The target is an Rrf2 family transcriptional regulator from Candidatus Nealsonbacteria.

Target sequence: MRISKKTQYGLRAMIHIAKNGKKSLKEIAKAENISVDFLEKILKDLQSNGLLVSKKGSSGGYSLARKPEKIYAGEIVETLEGIVPVECEGCQMARICSSKNIWDDVKDSLQETLYSKTLKDLIK

Starting minibinder sequence: PNRAERKLERIERMFRRLLEEIKSVLFFKAIGENFKRLAGYFKELSPKNQKKFYKLKKEYEREYKKFLKENA

Computed backbone of the complex, before any changes:
Amino acid sequence: MRISKKTQYGLRAMIHIAKNGKKSLKEIAKAENISVDFLEKILKDLQSNGLLVSKKGSSGGYSLARKPEKIYAGEIVETLEGIVPVECEGCQMARICSSKNIWDDVKDSLQETLYSKTLKDLIK
Amino acid sequence: PNRAERKLERIERMFRRLLEEIKSVLFFKAIGENFKRLAGYFKELSPKNQKKFYKLKKEYEREYKKFLKENA
Repeated sequence: MRISKKTQYGLRAMIHIAKNGKKSLKEIAKAENISVDFLEKILKDLQSNGLLVSKKGSSGGYSLARKPEKIYAGEIVETLEGIVPVECEGCQMARICSSKNIWDDVKDSLQETLYSKTLKDLIK
Repeated sequence: PNRAERKLERIERMFRRLLEEIKSVLFFKAIGENFKRLAGYFKELSPKNQKKFYKLKKEYEREYKKFLKENA
């Protein structure tokens, strides 16, 4: 199981903003060593899902839409990953019922873990 | 407890955390996905836990509807 670069960079960006407050796209990109173009797409996704707010202008930037203790880690990950990346590529149909429980358990356990942590927990 | 009962216990833990701590559309959706996955194992629940499943699911649906209405 592997998380995307989009998700990795989005988590780092969210942690950075949580630690340092409002920051511009360029400031975050420089601090986290992420390309400006890729980071912009990530921050826009986070904004459109209610995790960031942005302000334009010389004093503008991205800030958290909610306090770090009010943002689940699962919200960040599921916004950026979209679909939980647990799928058996060798499975052709639902006839593999015994292995279905393993993947159901992995999906359920992953979601419980992700919603047991907030962005505040990740800052430490 | 068997696998279905462990899944029901997980759902209950997640739902209680959501209600007691902070509500989120994505967390509600995650719990809904857990319900859907458990439904495939429903017959493995004891009769007592089959009733608990319906009661918990009804409470979940009511709370989710309430949350969406309040945050519309």

Every structure and binding outcome described here comes from computational prediction, and none was measured.

## Mutant 1: E21P/Y41G

The binder substitutions E21P/Y41G were predicted to diminish binding severely relative to the starting design, which served as the first template. The mutant could not be placed on the target with confidence. In the template, Y41 on the binder's second helix lay against target N101 and hydrogen-bonded to its backbone and to target D104, while E21 on the first helix only grazed target Y72. Glycine removes the tyrosine side chain entirely, and both glycine and proline tend to destabilize helices, so either substitution could have been responsible.

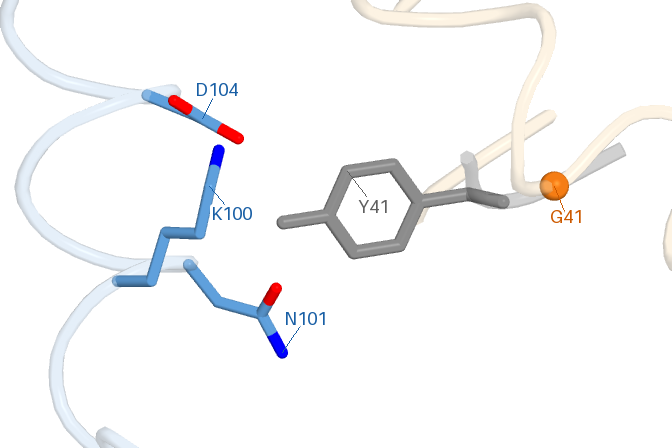
Y41G is shown near target K100, N101 and D104, with the old side chain in gray, the new one in orange and target residues in blue. Dashes in these pictures mark polar contacts in a single prediction; the text follows the consensus of the predictions, so the two can differ.

## Mutant 2: M14R

M14R was predicted to be highly damaging, and no reliable complex emerged. The methionine, on the binder's first helix, had rested against target Q111 and E112. Arginine might seem a natural partner for that glutamate, but polar side chains also have nonpolar stems. Methionine probably covered these without the cost of burying a charge.

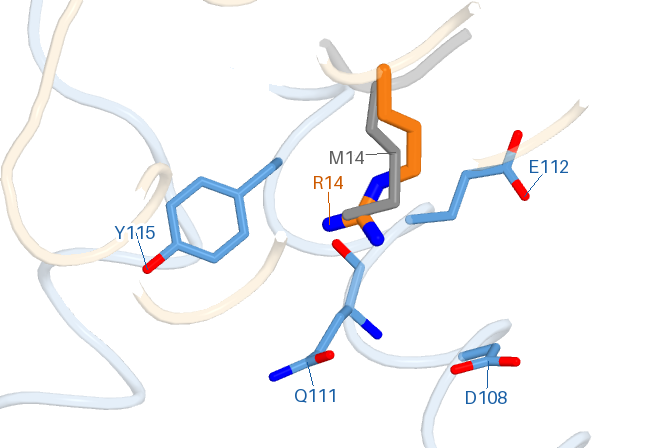
Binder M14R is shown with target D108, Q111, E112 and Y115.

## Mutant 3: K7R

Introducing K7R into the first helix was predicted to diminish binding. The lysine had hydrogen-bonded to target N101 and formed salt bridges with target D105 and D108. Arginine kept the N101 and D105 interactions and also reached the N101 backbone, but it lost D108. Binder R10 meanwhile gained a salt bridge to D105. This mixed exchange did not clearly explain the decline, and the template kept its lysine.

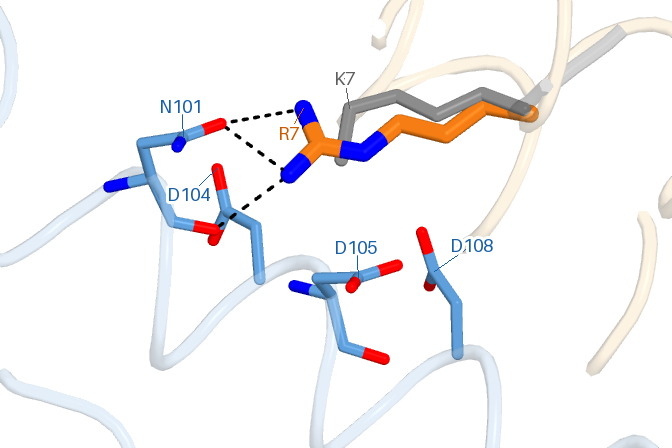
Binder K7R is shown with target N101, D104, D105 and D108.

## Mutant 4: E20K/N34Q

E20K/N34Q was predicted to boost binding, and this mutant became the template. N34, on the second helix, had touched target D108 and hydrogen-bonded to target Q111. Glutamine, longer by a methylene group, preserved both interactions and added a hydrogen bond to the D108 backbone. Binder position 20 made no lasting target contact with either residue, although lysine may have suited this acidic surface from a distance. The extra reach of Q34 was a plausible explanation, but the two effects were not separated.

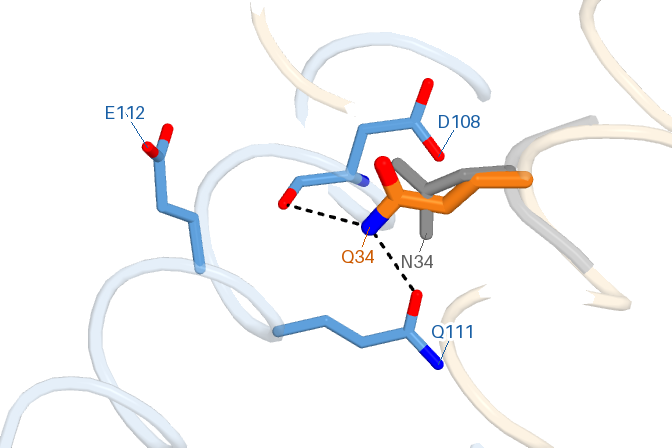
Binder N34Q is shown with target D108, Q111 and E112.

## Mutant 5: L26M/F27Y

The pair L26M/F27Y, early in the second helix, was predicted to be advantageous and was carried forward. Methionine retained the leucine's contact with target E75 and its backbone hydrogen bond to target Y115, while extending to target E78. An unbranched, flexible chain may fit better along these glutamates. Y27 sat against target Y72 and Y115 just as phenylalanine had, with no new hydrogen bond from its hydroxyl. Either substitution, or both, could have supplied the gain.

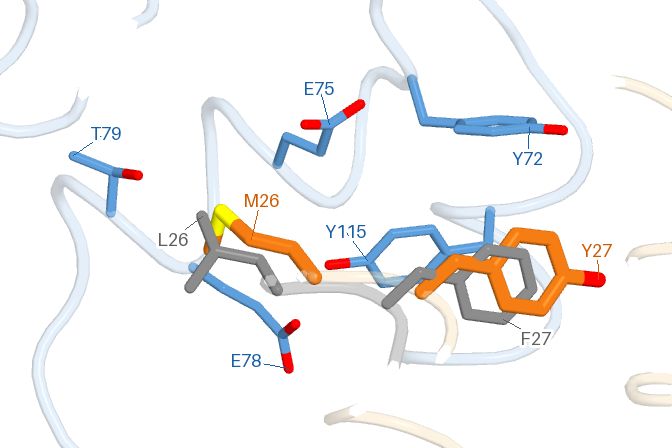
Binder L26M/F27Y is shown with target Y72, E75, E78, T79 and Y115.

## Mutant 6: M14D

With M14D, binding was predicted to diminish sharply. The aspartate failed to maintain the methionine's contacts with target Q111 and E112. Other binder residues lost hydrogen bonds too: K7 to target N101, R10 to target S109, and Q34 to the target D108 backbone, although K7 gained a salt bridge to D108. Repulsion from E112 may have contributed, but positively charged arginine had also fared badly here. The more general inference was that this position needed a largely nonpolar side chain.

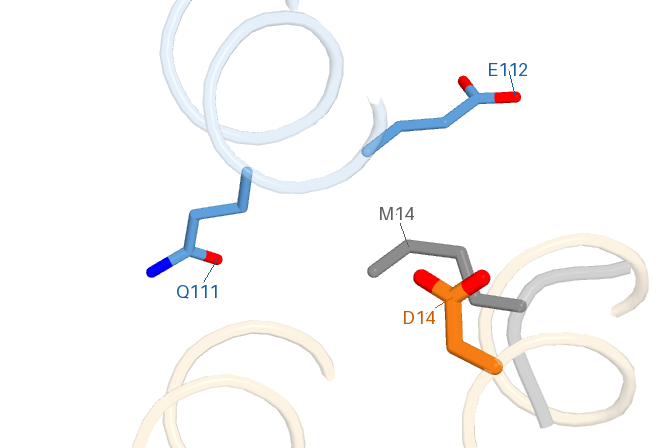
Binder M14D is shown with target Q111 and E112.

## Mutant 7: I22A

I22A, in the loop between the binder's first two helices, was predicted to boost binding and gave the next template. Like isoleucine, alanine nestled against target K70 and Y72 and formed a backbone hydrogen bond to Y72. Because the partners were unchanged, the contacts did not account for the improvement. A smaller side chain may have let the loop settle more comfortably, since a main-chain hydrogen bond requires no side-chain bulk.

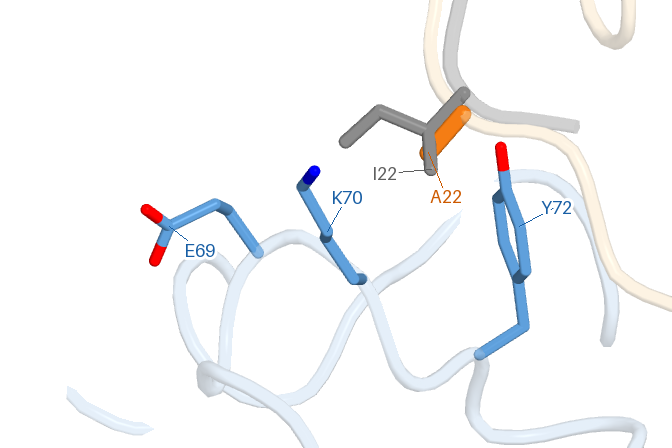
Binder I22A is shown with target E69, K70 and Y72.

## Mutant 8: V25K/K36E

V25K/K36E was predicted to be tolerated, with essentially no change in binding, so the template stayed as it was. Neither of these second-helix positions engaged the target consistently before or after substitution. Elsewhere, binder S24 gained contact with target Y72 and a hydrogen bond to target E75, while binder M26 lost its backbone hydrogen bond to target Y115. Individual contacts could evidently shift without altering the overall outcome.

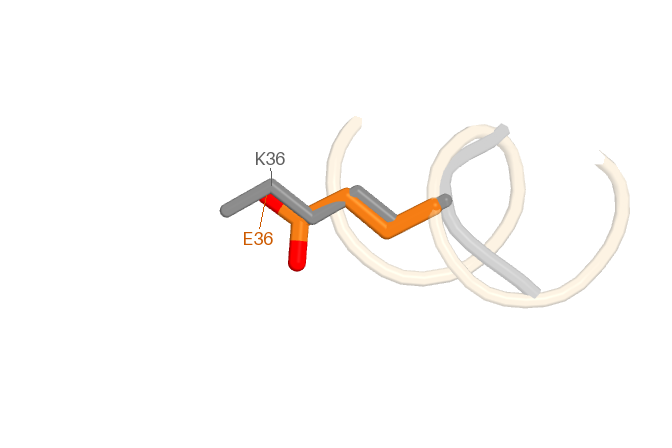
Binder K36E is shown, with no target residue close enough to draw.

## Mutant 9: R3Q/R10K

Combining R3Q/R10K on the first helix was predicted to be very damaging. Q3 hydrogen-bonded to target N101, which the arginine had simply leaned against. K10 still touched target D108 and E112 and kept the E112 salt bridge, but it lacked the arginine's hydrogen bond to target S109. Binder K7 also exchanged its N101 hydrogen bond for a salt bridge to D108, and binder M14 gained contact with target Y115. Arginine's broad guanidinium group may have bridged neighboring partners better at position 10, although the positive charge lost at position 3 could also have mattered.

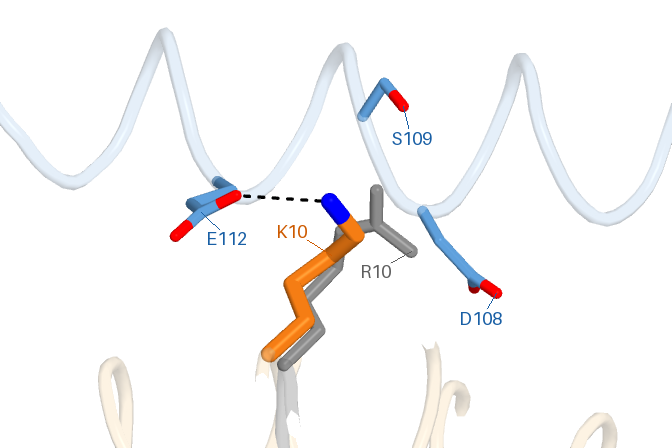
Binder R10K is shown with target D108, S109 and E112.

## Mutant 10: R17H/S24K

R17H/S24K was predicted to diminish binding substantially. R17 on the first helix had lain against target S116, whereas the shorter histidine only brushed S116, Y72 and Y115. In the binder's loop, the lightly engaged S24 became a lysine that pressed against target R66, K70, Y72 and E75, bringing its positive charge close to that of R66. Binder A22 lost contact with K70, and binder M26 lost its backbone bond to Y115. Crowding and repulsion at the loop were plausible causes, alongside the weaker contact at position 17.

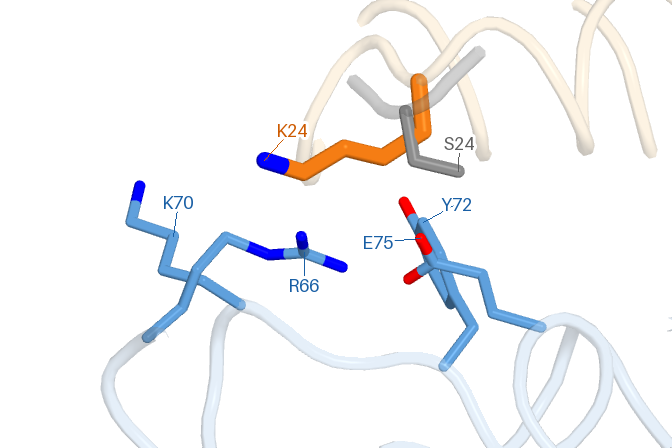
Binder S24K is shown with target R66, K70, Y72 and E75.

## Mutant 11: K36E

On its own, K36E was predicted to be neutral for binding, and it was not adopted. Neither lysine nor glutamate held any persistent contact with the target, which probably explained why a charge reversal mattered so little. Read alongside mutant 8, this suggested that V25K had also been roughly neutral.

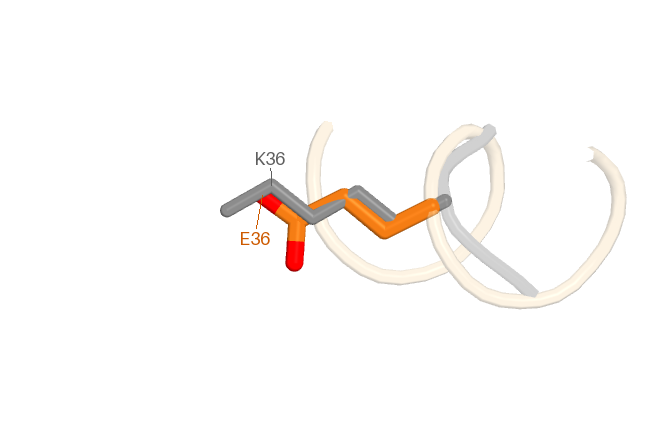
Binder K36E appears without target residues, as none lies near enough.

## Mutant 12: E21V/A30L

The substitutions E21V/A30L were predicted to be damaging. V21 made firmer contact with target Y72 than the glutamate had, and L30 on the second helix added target Q111 to the alanine's contact with target Y115. However, binder M26 lost its backbone bond to Y115, and binder R37 moved near the like-charged target K107. Binder K7 again traded target N101 for D108, while binder S24 gained a hydrogen bond to target E75. Leucine may have been too bulky for the helix to seat properly, though valine's role remained unresolved.

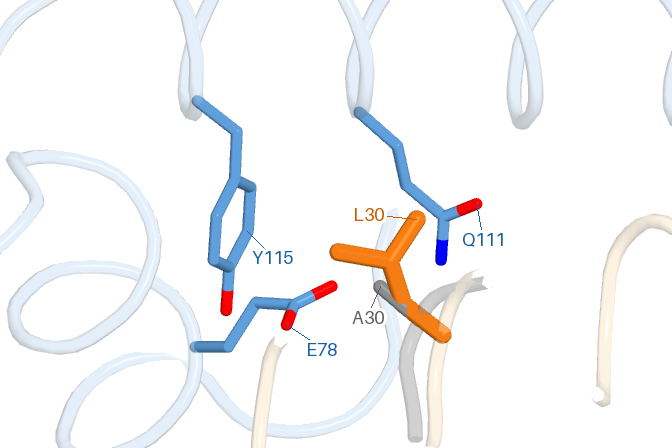
Binder A30L is shown with target E78, Q111 and Y115.

## Mutant 13: M26L/Q34N

M26L/Q34N restored two starting residues and was predicted to diminish binding drastically. No trustworthy binding arrangement was found, so the new contacts could not be assessed. In the template, M26 had reached target E78 and Q34 had reached the target D108 backbone, neither of which their predecessors had done. The result supported keeping the longer pair, but did not explain why residues that had allowed a complex in the starting design fared so poorly here.

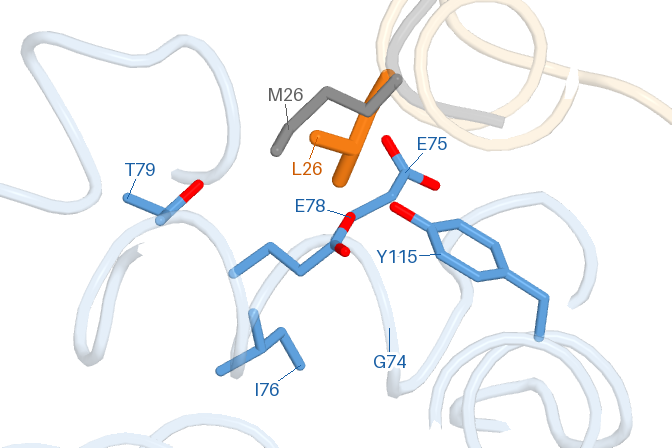
Binder M26L, laid onto the template's pose, is shown with target residues including E75, E78, T79 and Y115.

## Mutant 14: Y27H

For Y27H, the prediction was a steep loss of binding. Histidine still touched target Y72 and Y115, and binder M14 gained contact with Y115, so the pattern of contacts gave little explanation. Both phenylalanine and tyrosine had been accommodated at this position. Their larger, more hydrophobic rings probably covered the target's tyrosines better than a small, polar imidazole could.

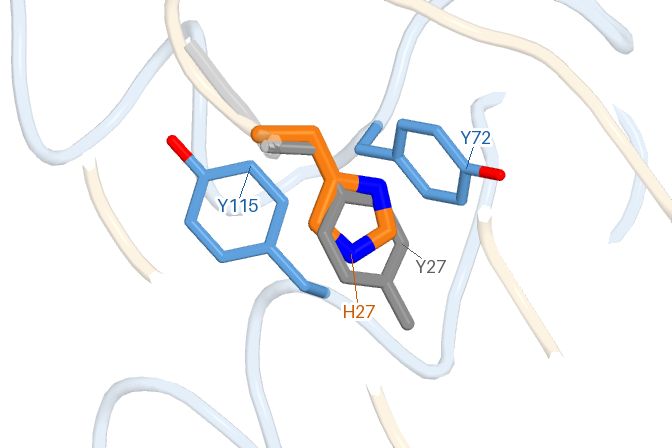
Binder Y27H is shown with target Y72 and Y115.

## Mutant 15: M26L/R37K

Together, M26L/R37K was predicted to diminish binding. Leucine kept target E75 but lost target E78 and the backbone bond to target Y115. On the same helix, K37 preserved the arginine's contact with target D104 and its salt bridge to target D108. It gave up the hydrogen bond to target Q111, however, and placed its charge near target K107. Binder R3 and Y41 also lost their respective interactions with target N101 and D104, while binder S24 gained a hydrogen bond to E75. Both substitutions shed contacts, so neither could be singled out.

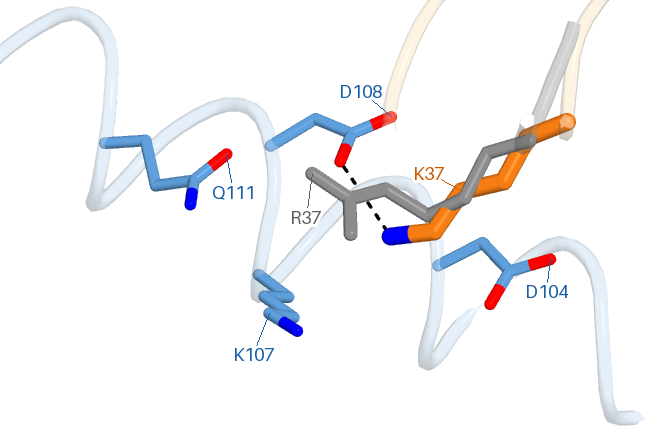
Binder R37K is shown with target D104, K107, D108 and Q111.

## Mutant 16: K43D

K43D was predicted to be tolerated, leaving binding about the same, and the template was retained. This second-helix position had no regular partner on the target as either lysine or aspartate. As at position 36, charge seemed to matter little away from the contact surface.

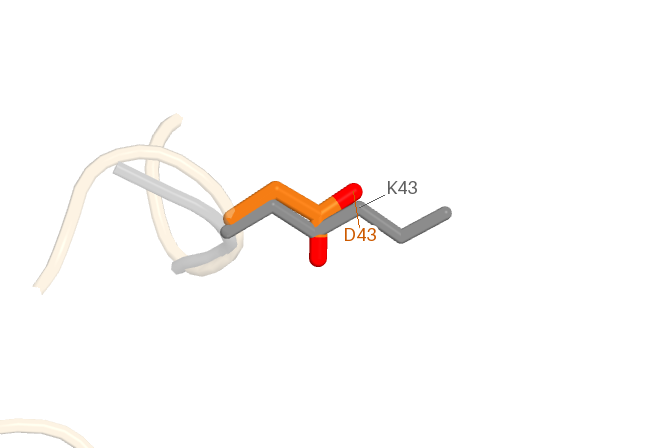
Binder K43D is shown with no target residue in drawing range.

## Mutant 17: M26H/Q34R

M26H/Q34R was predicted to be severely damaging. Histidine kept target E75 and the backbone bond to target Y115, but exchanged contact with target E78 for a hydrogen bond to target T79. R34 formed a salt bridge with target D108 at the expense of glutamine's hydrogen bonds to the D108 backbone and target Q111. Binder R3 and K7 lost their hold on target N101 and binder R10 slipped off D108, although K7 gained D108 and binder Y41 gained a hydrogen bond to N101. The new polar interactions apparently could not replace the earlier fit, with each substitution's share unknown.

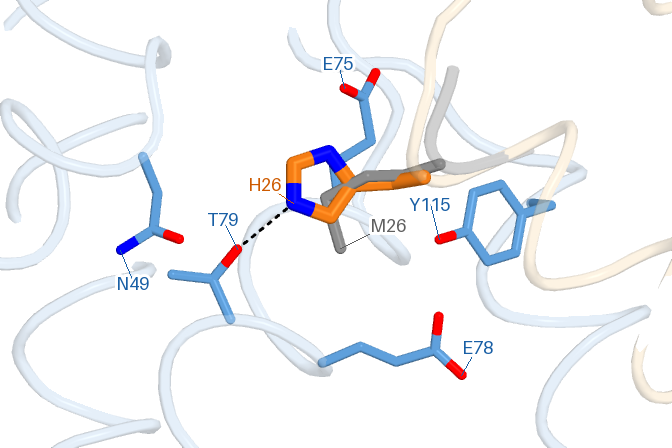
Binder M26H is shown with target residues including E75, E78, T79 and Y115.

## The best design

The best design was mutant 7, carrying E20K/I22A/L26M/F27Y/N34Q. It was predicted to bind far better than the starting design, with a confidently modelled interface.

Final sequence: PNRAERKLERIERMFRRLLKEAKSVMYFKAIGEQFKRLAGYFKELSPKNQKKFYKLKKEYEREYKKFLKENA

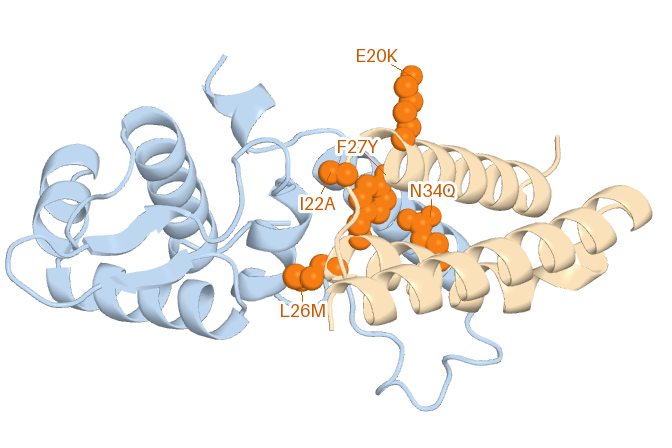
The final complex is shown with the target in pale blue, the binder in pale orange and side chains that differ from the start as orange spheres.

## What this target wants from a binder

Along the target's acidic helix, the predictions favored long, positively charged binder side chains: K7 facing N101 and D105, R10 spanning D108, S109 and E112, and R37 reaching D104, D108 and Q111. Binder R13 paired with E112, though it was never varied. Binder R3, R17 and Y41 held the ends of this stretch, and the neutral amide of Q34 bonded to the D108 backbone and Q111.

The predictions also favored nonpolar coverage, with binder M14 against target Q111 and E112, M26 along target E75 and E78, and a large aromatic ring at binder position 27 against target Y72 and Y115. Small residues suited binder position 22 and probably 24 and 30, while 25, 36 and 43 accepted changes in charge.

The clearest things to avoid were a charge at binder position 14, histidine at 27 and arginine at 7. Evidence from paired substitutions also argued against lysine at 10, 24 or 37, replacing M26 or Q34, and putting proline or glycine into the contacting helices. Extra contacts or a conserved charge did not ensure better predicted binding, and the size and shape of each side chain appeared to matter as well.